# Side-chain swaps in a nanobody against a VapC ribonuclease

The target is a VapC toxin family PIN domain ribonuclease from the Telluria group.

Target sequence: MSAKCFLDTNTLVYILQGKEPLPGAKLSQAEAEANRKGEITLRLLQSSDIAIGVQVCNELCNIALRKGFNWLKTKEMLSALQLLSADILPLTLAVHKRGIFLHDKYRFHFYDALLLAAAIESGCAVFYSEDMQHGQIIENRLTIQNPFKV

Starting nanobody, numbered sequentially along the chain: QVQLQESGGGLVQAGGSLRLSCAASGRNVSDYDYGWFRKAPGKEREFVAAIKWSNGKTYYADSVKGRFAFSRDNAKNTVYLQMNSLKPEDTAVYYCVAGFILIVDGTVWPFLIYWGQGTQVTVSS

This is the structural model for those sequences.
Amino acid sequence: MSAKCFLDTNTLVYILQGKEPLPGAKLSQAEAEANRKGEITLRLLQSSDIAIGVQVCNELCNIALRKGFNWLKTKEMLSALQLLSADILPLTLAVHKRGIFLHDKYRFHFYDALLLAAAIESGCAVFYSEDMQHGQIIENRLTIQNPFKV
Amino acid sequence: QVQLQESGGGLVQAGGSLRLSCAASGRNVSDYDYGWFRKAPGKEREFVAAIKWSNGKTYYADSVKGRFAFSRDNAKNTVYLQMNSLKPEDTAVYYCVAGFILIVDGTVWPFLIYWGQGTQVTVSS
Repeated sequence: MSAKCFLDTNTLVYILQGKEPLPGAKLSQAEAEANRKGEITLRLLQSSDIAIGVQVCNELCNIALRKGFNWLKTKEMLSALQLLSADILPLTLAVHKRGIFLHDKYRFHFYDALLLAAAIESGCAVFYSEDMQHGQIIENRLTIQNPFKV
Repeated sequence: QVQLQESGGGLVQAGGSLRLSCAASGRNVSDYDYGWFRKAPGKEREFVAAIKWSNGKTYYADSVKGRFAFSRDNAKNTVYLQMNSLKPEDTAVYYCVAGFILIVDGTVWPFLIYWGQGTQVTVSS
């Protein structure tokens, strides 16, 4: 049985940010790197027991609208995530209180602490994030991993 | 850079057969899902078939199920679409795709896929 994994919002953004070039056209180095990260995230979605929170879904919507990502593709990804995930964790008072605790103890930015709290409350063993310390163990139960680290 | 080259299209009479090929080159081509989409004049692009990297399982649109067979040769990084019992409705430009084709409860979501240039298939009455 694979370990349950929680995905940070920014990890999922790479799927929407990705570029599909016309035949024969080349991606820039930045575009190719974004595509590489999106591909890794898609492999995680298909090979892992994934949890997400409603807050992740909301953040994806906000980012997609603000950055002008394709709205139909965004809705399709949200639909796919709902079918792939057994649970989409609501933002509860318990998650909020644990978020405050994690912020105080570890000094994470509050919304990062909130996502970590959701991961713990959903029973995840792994939290995938590019922006946090790879290998850090939270509360002896949640390991932060950078999925893009070579 | 991923590059896909389709071949095997042409003109065929209804009831006939064609075999499409798609050769892939570039980074990660052995690790992608592969698929075929088609675009007929006046219609939106539609899914035809997919083969998943992880387990080799094939999936087909209802309109082609039982008539088309999708296969993959990992050593050559080439995929094939055997099209039998062709109908005039199958007339379209067929595009090979490589990347990530998520299939859940019969719904197909292609994400981060690379497209070939297409090959014309024309089925005459």

All structures here are predicted, and every binding outcome is computed from them rather than measured.

1. The first variant makes two swaps in the binder's CDR3: F to W at position 100 and L to H at position 112. F100 rests against the target's helical E39, L42 and R43. L112 lies against target G18, G38, E39 and L42, with a backbone hydrogen bond to E20. This binder is predicted to fall far short of the running best, which is still the starting design. It has no reliable pose. Extra bulk at 100 or a polar ring at 112 could each disturb the fit around target L42.

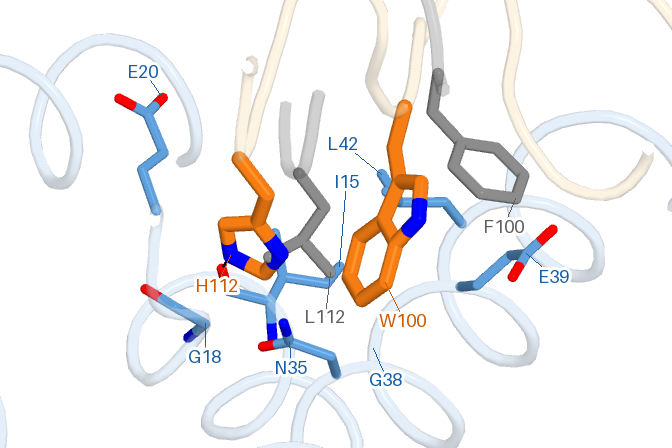
L112H and F100W near target G18, E20, E39 and L42, with old side chains gray, new ones orange and target residues blue. Throughout, dashed lines are the polar contacts of just the one model drawn; the text counts only contacts that most of the models share.

2. Next is F to K at position 100 alone, replacing the ring that covers target E39, L42 and R43. The predicted effect is a severe impairment, and the model cannot place the binder with confidence. Lysine might pair with E39, but it also brings a positive charge near R43 and probably covers L42 less well than a flat ring.

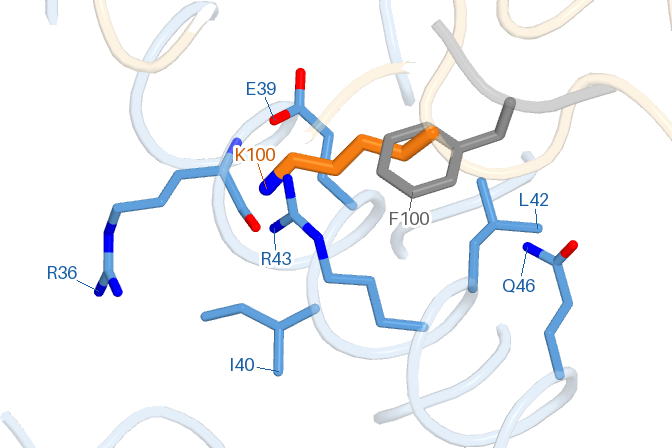
F100K laid onto the earlier design's pose, beside target E39, L42, R43 and Q46.

3. This variant swaps F to Y at position 111, where the CDR3 ring nestles among target I15, L42, K73 and M77. It is expected to bind far less well than the running best. No dependable pose emerges, though the only addition is a hydroxyl. The pocket is largely hydrophobic and may offer neither room nor a partner for that group.

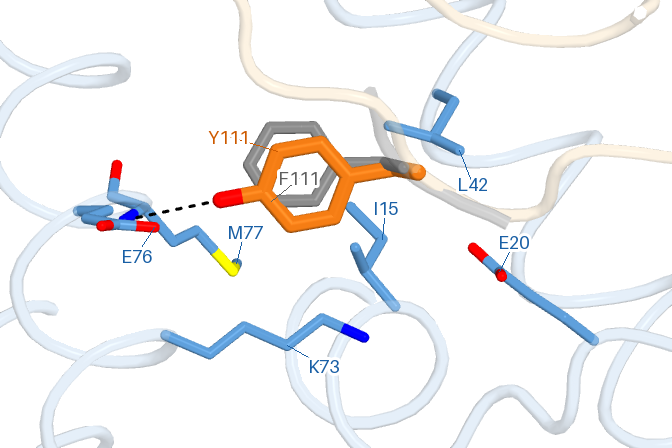
F111Y among target I15, L42, K73 and M77.

4. Here the swap is L to I at position 102, a CDR3 residue that leans on target Q46. In the prediction, it helps binding. I102 now meets target L84, on a neighboring helix. Isoleucine branches closer to the backbone and may settle this stretch of loop more favorably, though the contacts alone don't establish that. The running best now carries I102.

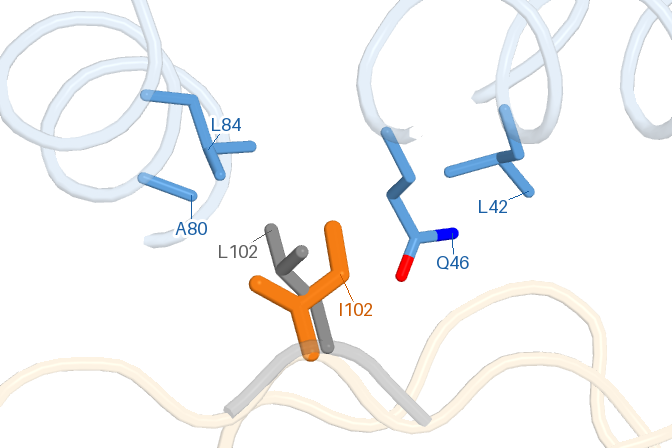
L102I with target Q46 and L84.

5. Two tyrosines change: Y to N at position 32 in CDR1, and Y to L at position 114 in CDR3. Binder Y32 lies against target E39 and hydrogen-bonds to it, while Y114 touches target P21 and hydrogen-bonds to N35. The modelled binder badly underperforms the running best. N32 makes no lasting contact, and L114 keeps P21 but cannot bond to N35. Binder Q1 also loses its bonds to the target backbone. The lost reach and hydroxyls are plausible causes, but neither swap can be singled out.

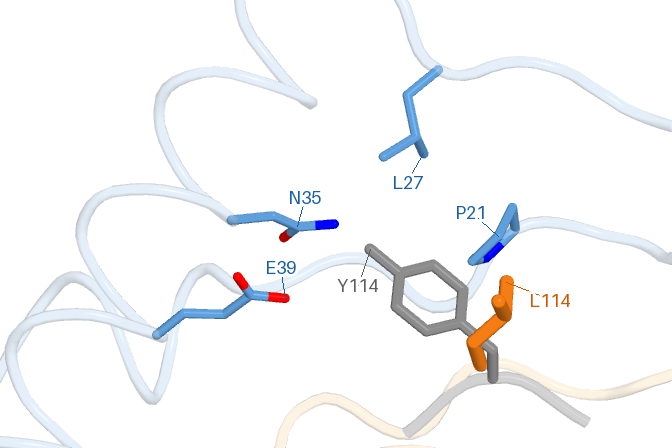
Y114L with target P21, N35 and E39.

6. This variant swaps P to S at position 110 and I to L at position 113. Both CDR3 residues hydrogen-bond through the backbone, P110 to target K73 and I113 to target E20. The computed verdict is a probable improvement. Both bonds survive, binder W115 gains a hydrogen bond to target E20, and binder Q1 settles against target L27. Backbone bonds can tolerate a new side chain, and the pair may let the loop sit more comfortably. Both swaps carry forward.

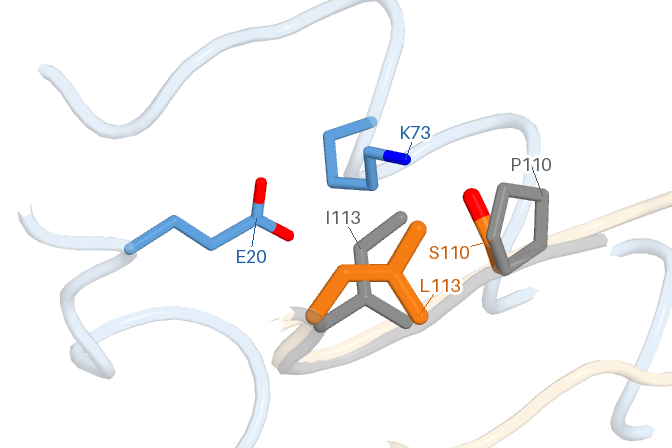
P110S and I113L with target E20 and K73.

7. Four swaps come together: W to A at position 53, K to R at 57, T to R at 107 and W to F at 109. The first two sit in CDR2 and, like T107 in CDR3, have no stable contact with the target. W109 lies on the target helix bearing E76, S79, A80 and L83. This binder is predicted to outperform the running best. F109 keeps the same partners, R107 grazes target S79 and L83, and the CDR2 positions still make no steady contact. Binder Q1 lets go of target L27, and binder Y114 loses its bond to N35. The smaller ring evidently suffices at 109, but the contacts don't explain the gain. All four swaps are kept.

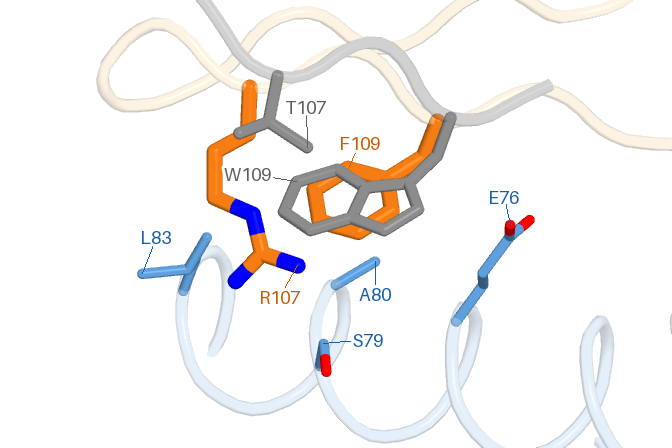
W109F and T107R along target E76, S79, A80 and L83.

8. The next CDR3 variant swaps R to Y at position 107, S to H at 110, F to Y at 111 and Y to P at 114. R107 brushes target S79 and L83, and the S110 backbone bonds to target K73. F111 fills its pocket, which now includes target A80, and Y114 rests on target P21. The set is predicted to hurt binding greatly. The binder's position becomes uncertain. Tyrosine at 111 was damaging alone and could account for this, though proline at 114 may also distort the backbone.

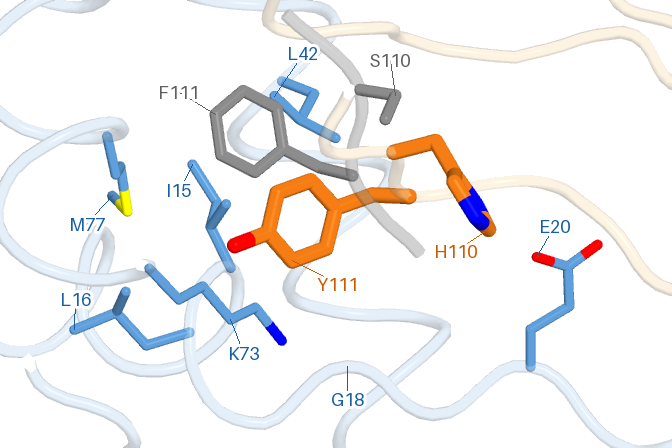
F111Y and S110H near target I15, L42, K73 and M77.

9. A single CDR3 swap, V to L at position 104, lengthens a side chain that sits on target L83. The modelled binder roughly matches the running best. L104 reaches target A80 and L84 as well as L83, and the backbone of binder D31 bonds to target R43. However, binder I102 loses L84 and F111 loses A80. Leucine seems mostly to take over surface its neighbors already covered, so V104 stays.

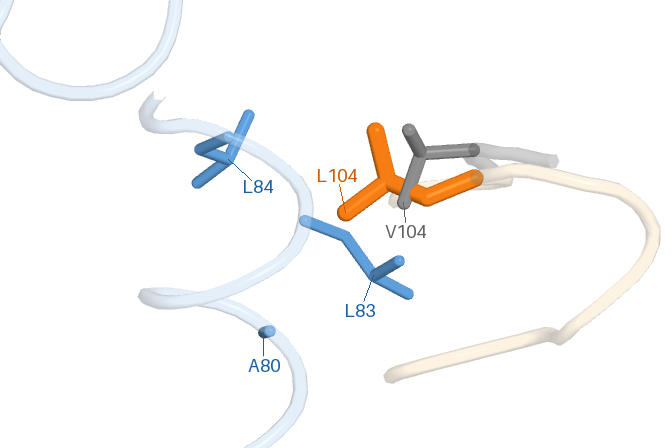
L104 replacing V104 beside target A80, L83 and L84.

10. This variant pairs F to K at position 100 with R to N at position 107. F100 covers target E39, L42 and R43, and R107 skims S79 and L83. The prediction is a probable impairment. This time there is a pose: K100 touches target L42 and Q46 but leaves E39 and R43, and N107 meets L83. Binder Q1 and Y114 regain their bonds to target L27 and N35, without making up the difference. Losing the ring is the likelier cause, given variant 2.

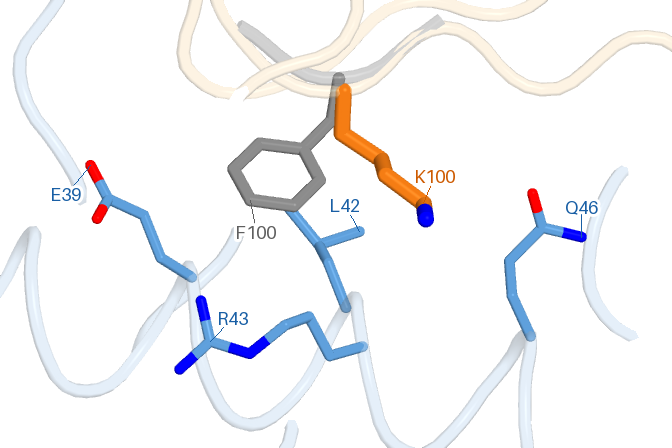
F100K beside target E39, L42, R43 and Q46.

11. Here the swaps are F to L at position 100, F to T at 111, L to E at 113 and Y to N at 114. The two phenylalanines share target L42, the L113 backbone bonds to target E20, and Y114 touches P21. This binder is expected to perform far below the running best. The model finds no trustworthy pose. Removing three aromatic rings probably strips away much of the packing, and binder E113 may repel target E20.

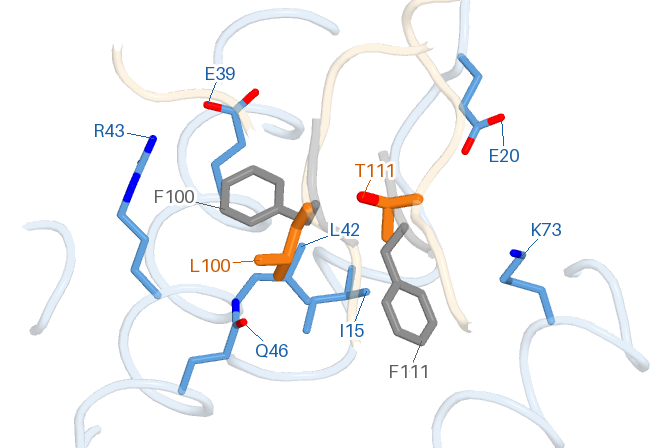
F111T and F100L laid onto the earlier design's pose, near target I15, E39, L42 and K73.

12. This variant swaps I to L at position 102, D to E at 105, R to I at 107 and F to W at 111. I102 touches target Q46 and L84, D105 and R107 lightly meet L83, and F111 occupies the pocket by I15 and M77. Predicted binding drops sharply. L102 keeps only L84, while E105 and I107 just graze L83. W111 stays in the pocket but trades target K73 for E76, and binder W115 loses its bond to E20. The larger ring may displace the loop, although undoing the earlier swap at 102 could contribute too.

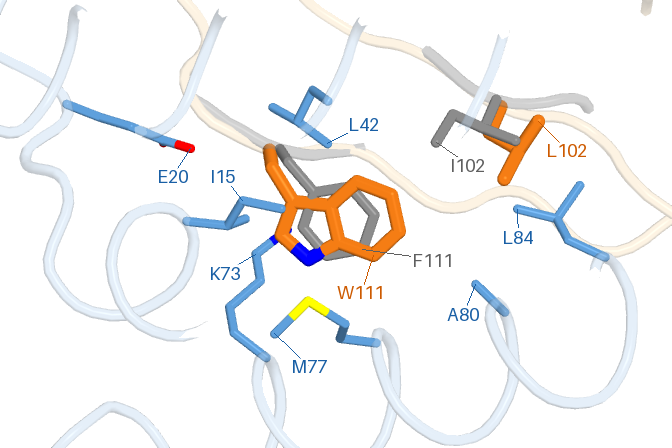
F111W and I102L with target I15, L42, M77 and L84.

13. Two rings become amides: F to N at position 111 and Y to N at position 114. The old residues occupy the target's hydrophobic pocket and its P21 contact, respectively. The modelled binder trails the running best by a wide margin. N111 only brushes target I15, E20, L42 and K73, and N114 hardly reaches P21. Binder F109 shifts from target S79 and L83 toward M77, and binder Y32 no longer rests against E39. Small polar side chains probably leave these surfaces underfilled, loosening their neighbors too.

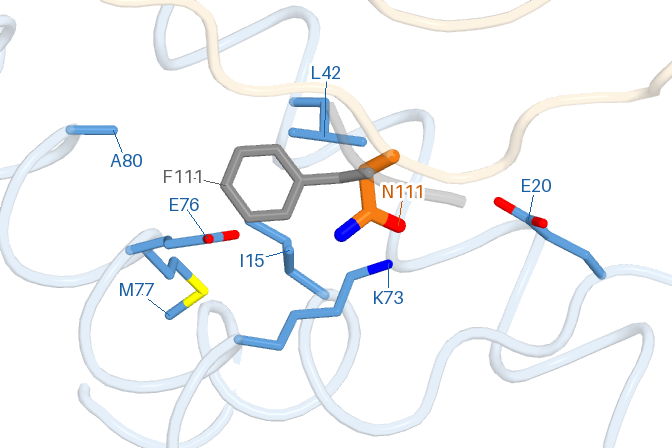
F111N among target I15, L42, K73 and M77.

14. This variant swaps F to W at position 100, over target E39, L42 and R43, and D to R at position 105, at the edge of target L83. The computed result is a probable impairment. W100 keeps E39 and L42 but loses R43. R105 lies more fully against L83, while binder V104 gains target L84 and Q1 returns to L27. Tryptophan may fit this helix less well than phenylalanine, though the swaps are not tested apart.

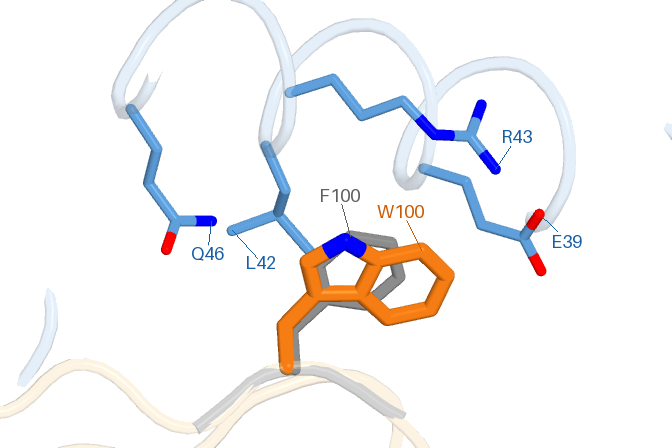
F100W with target E39, L42 and R43.

15. Here D to E at position 31 in CDR1 accompanies D to R at position 105. D31 has slight contact with target R43, as D105 does with L83. This binder is predicted to perform about like the running best. E31 forms a salt bridge with R43, and R105 again lies against L83. The bridge may be worth little because water competes for both charges. Since R105 is tolerated here, W100 becomes the likelier cause of the drop in variant 14. Neither swap is kept.

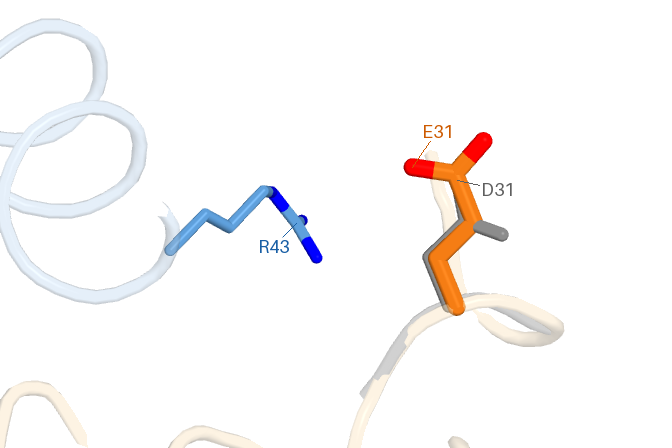
D31E with target R43.

The best design overall is variant 7, which carries A53, R57, I102, R107, F109, S110 and L113. It has a confidently modelled interface and is predicted to bind far better than the starting nanobody.

Final sequence: QVQLQESGGGLVQAGGSLRLSCAASGRNVSDYDYGWFRKAPGKEREFVAAIKASNGRTYYADSVKGRFAFSRDNAKNTVYLQMNSLKPEDTAVYYCVAGFIIIVDGRVFSFLLYWGQGTQVTVSS

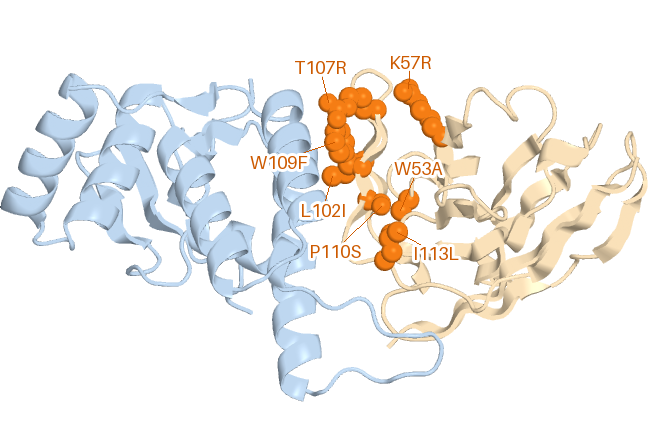
The whole final complex, with the target pale blue, the binder pale orange and side chains that differ from the start as orange spheres.

For this target, the predictions favor a CDR3 that lays hydrophobic side chains across the helices, anchored by phenylalanines at binder positions 100 and 111. F111 fits among target I15, L42, K73, M77 and A80, and F100 covers E39, L42 and R43. Every variant replacing either one is predicted to bind less well, whether the new side chain is larger, smaller or more polar.

Around those anchors, the models favor isoleucine at binder 102, valine or leucine at 104 and an aromatic ring at 109, all facing the target's A80, L83 and L84 patch. Binder positions 110 and 113 bond through the backbone to target K73 and E20 and accept serine and leucine. Binder L112, Y32 and Y114 look worth keeping for their contacts with target L42, E39 and P21, although none was changed alone. The predictions argue against putting polar groups into the hydrophobic pocket or giving up the anchoring rings, and they show little reward for extra contacts at the rim.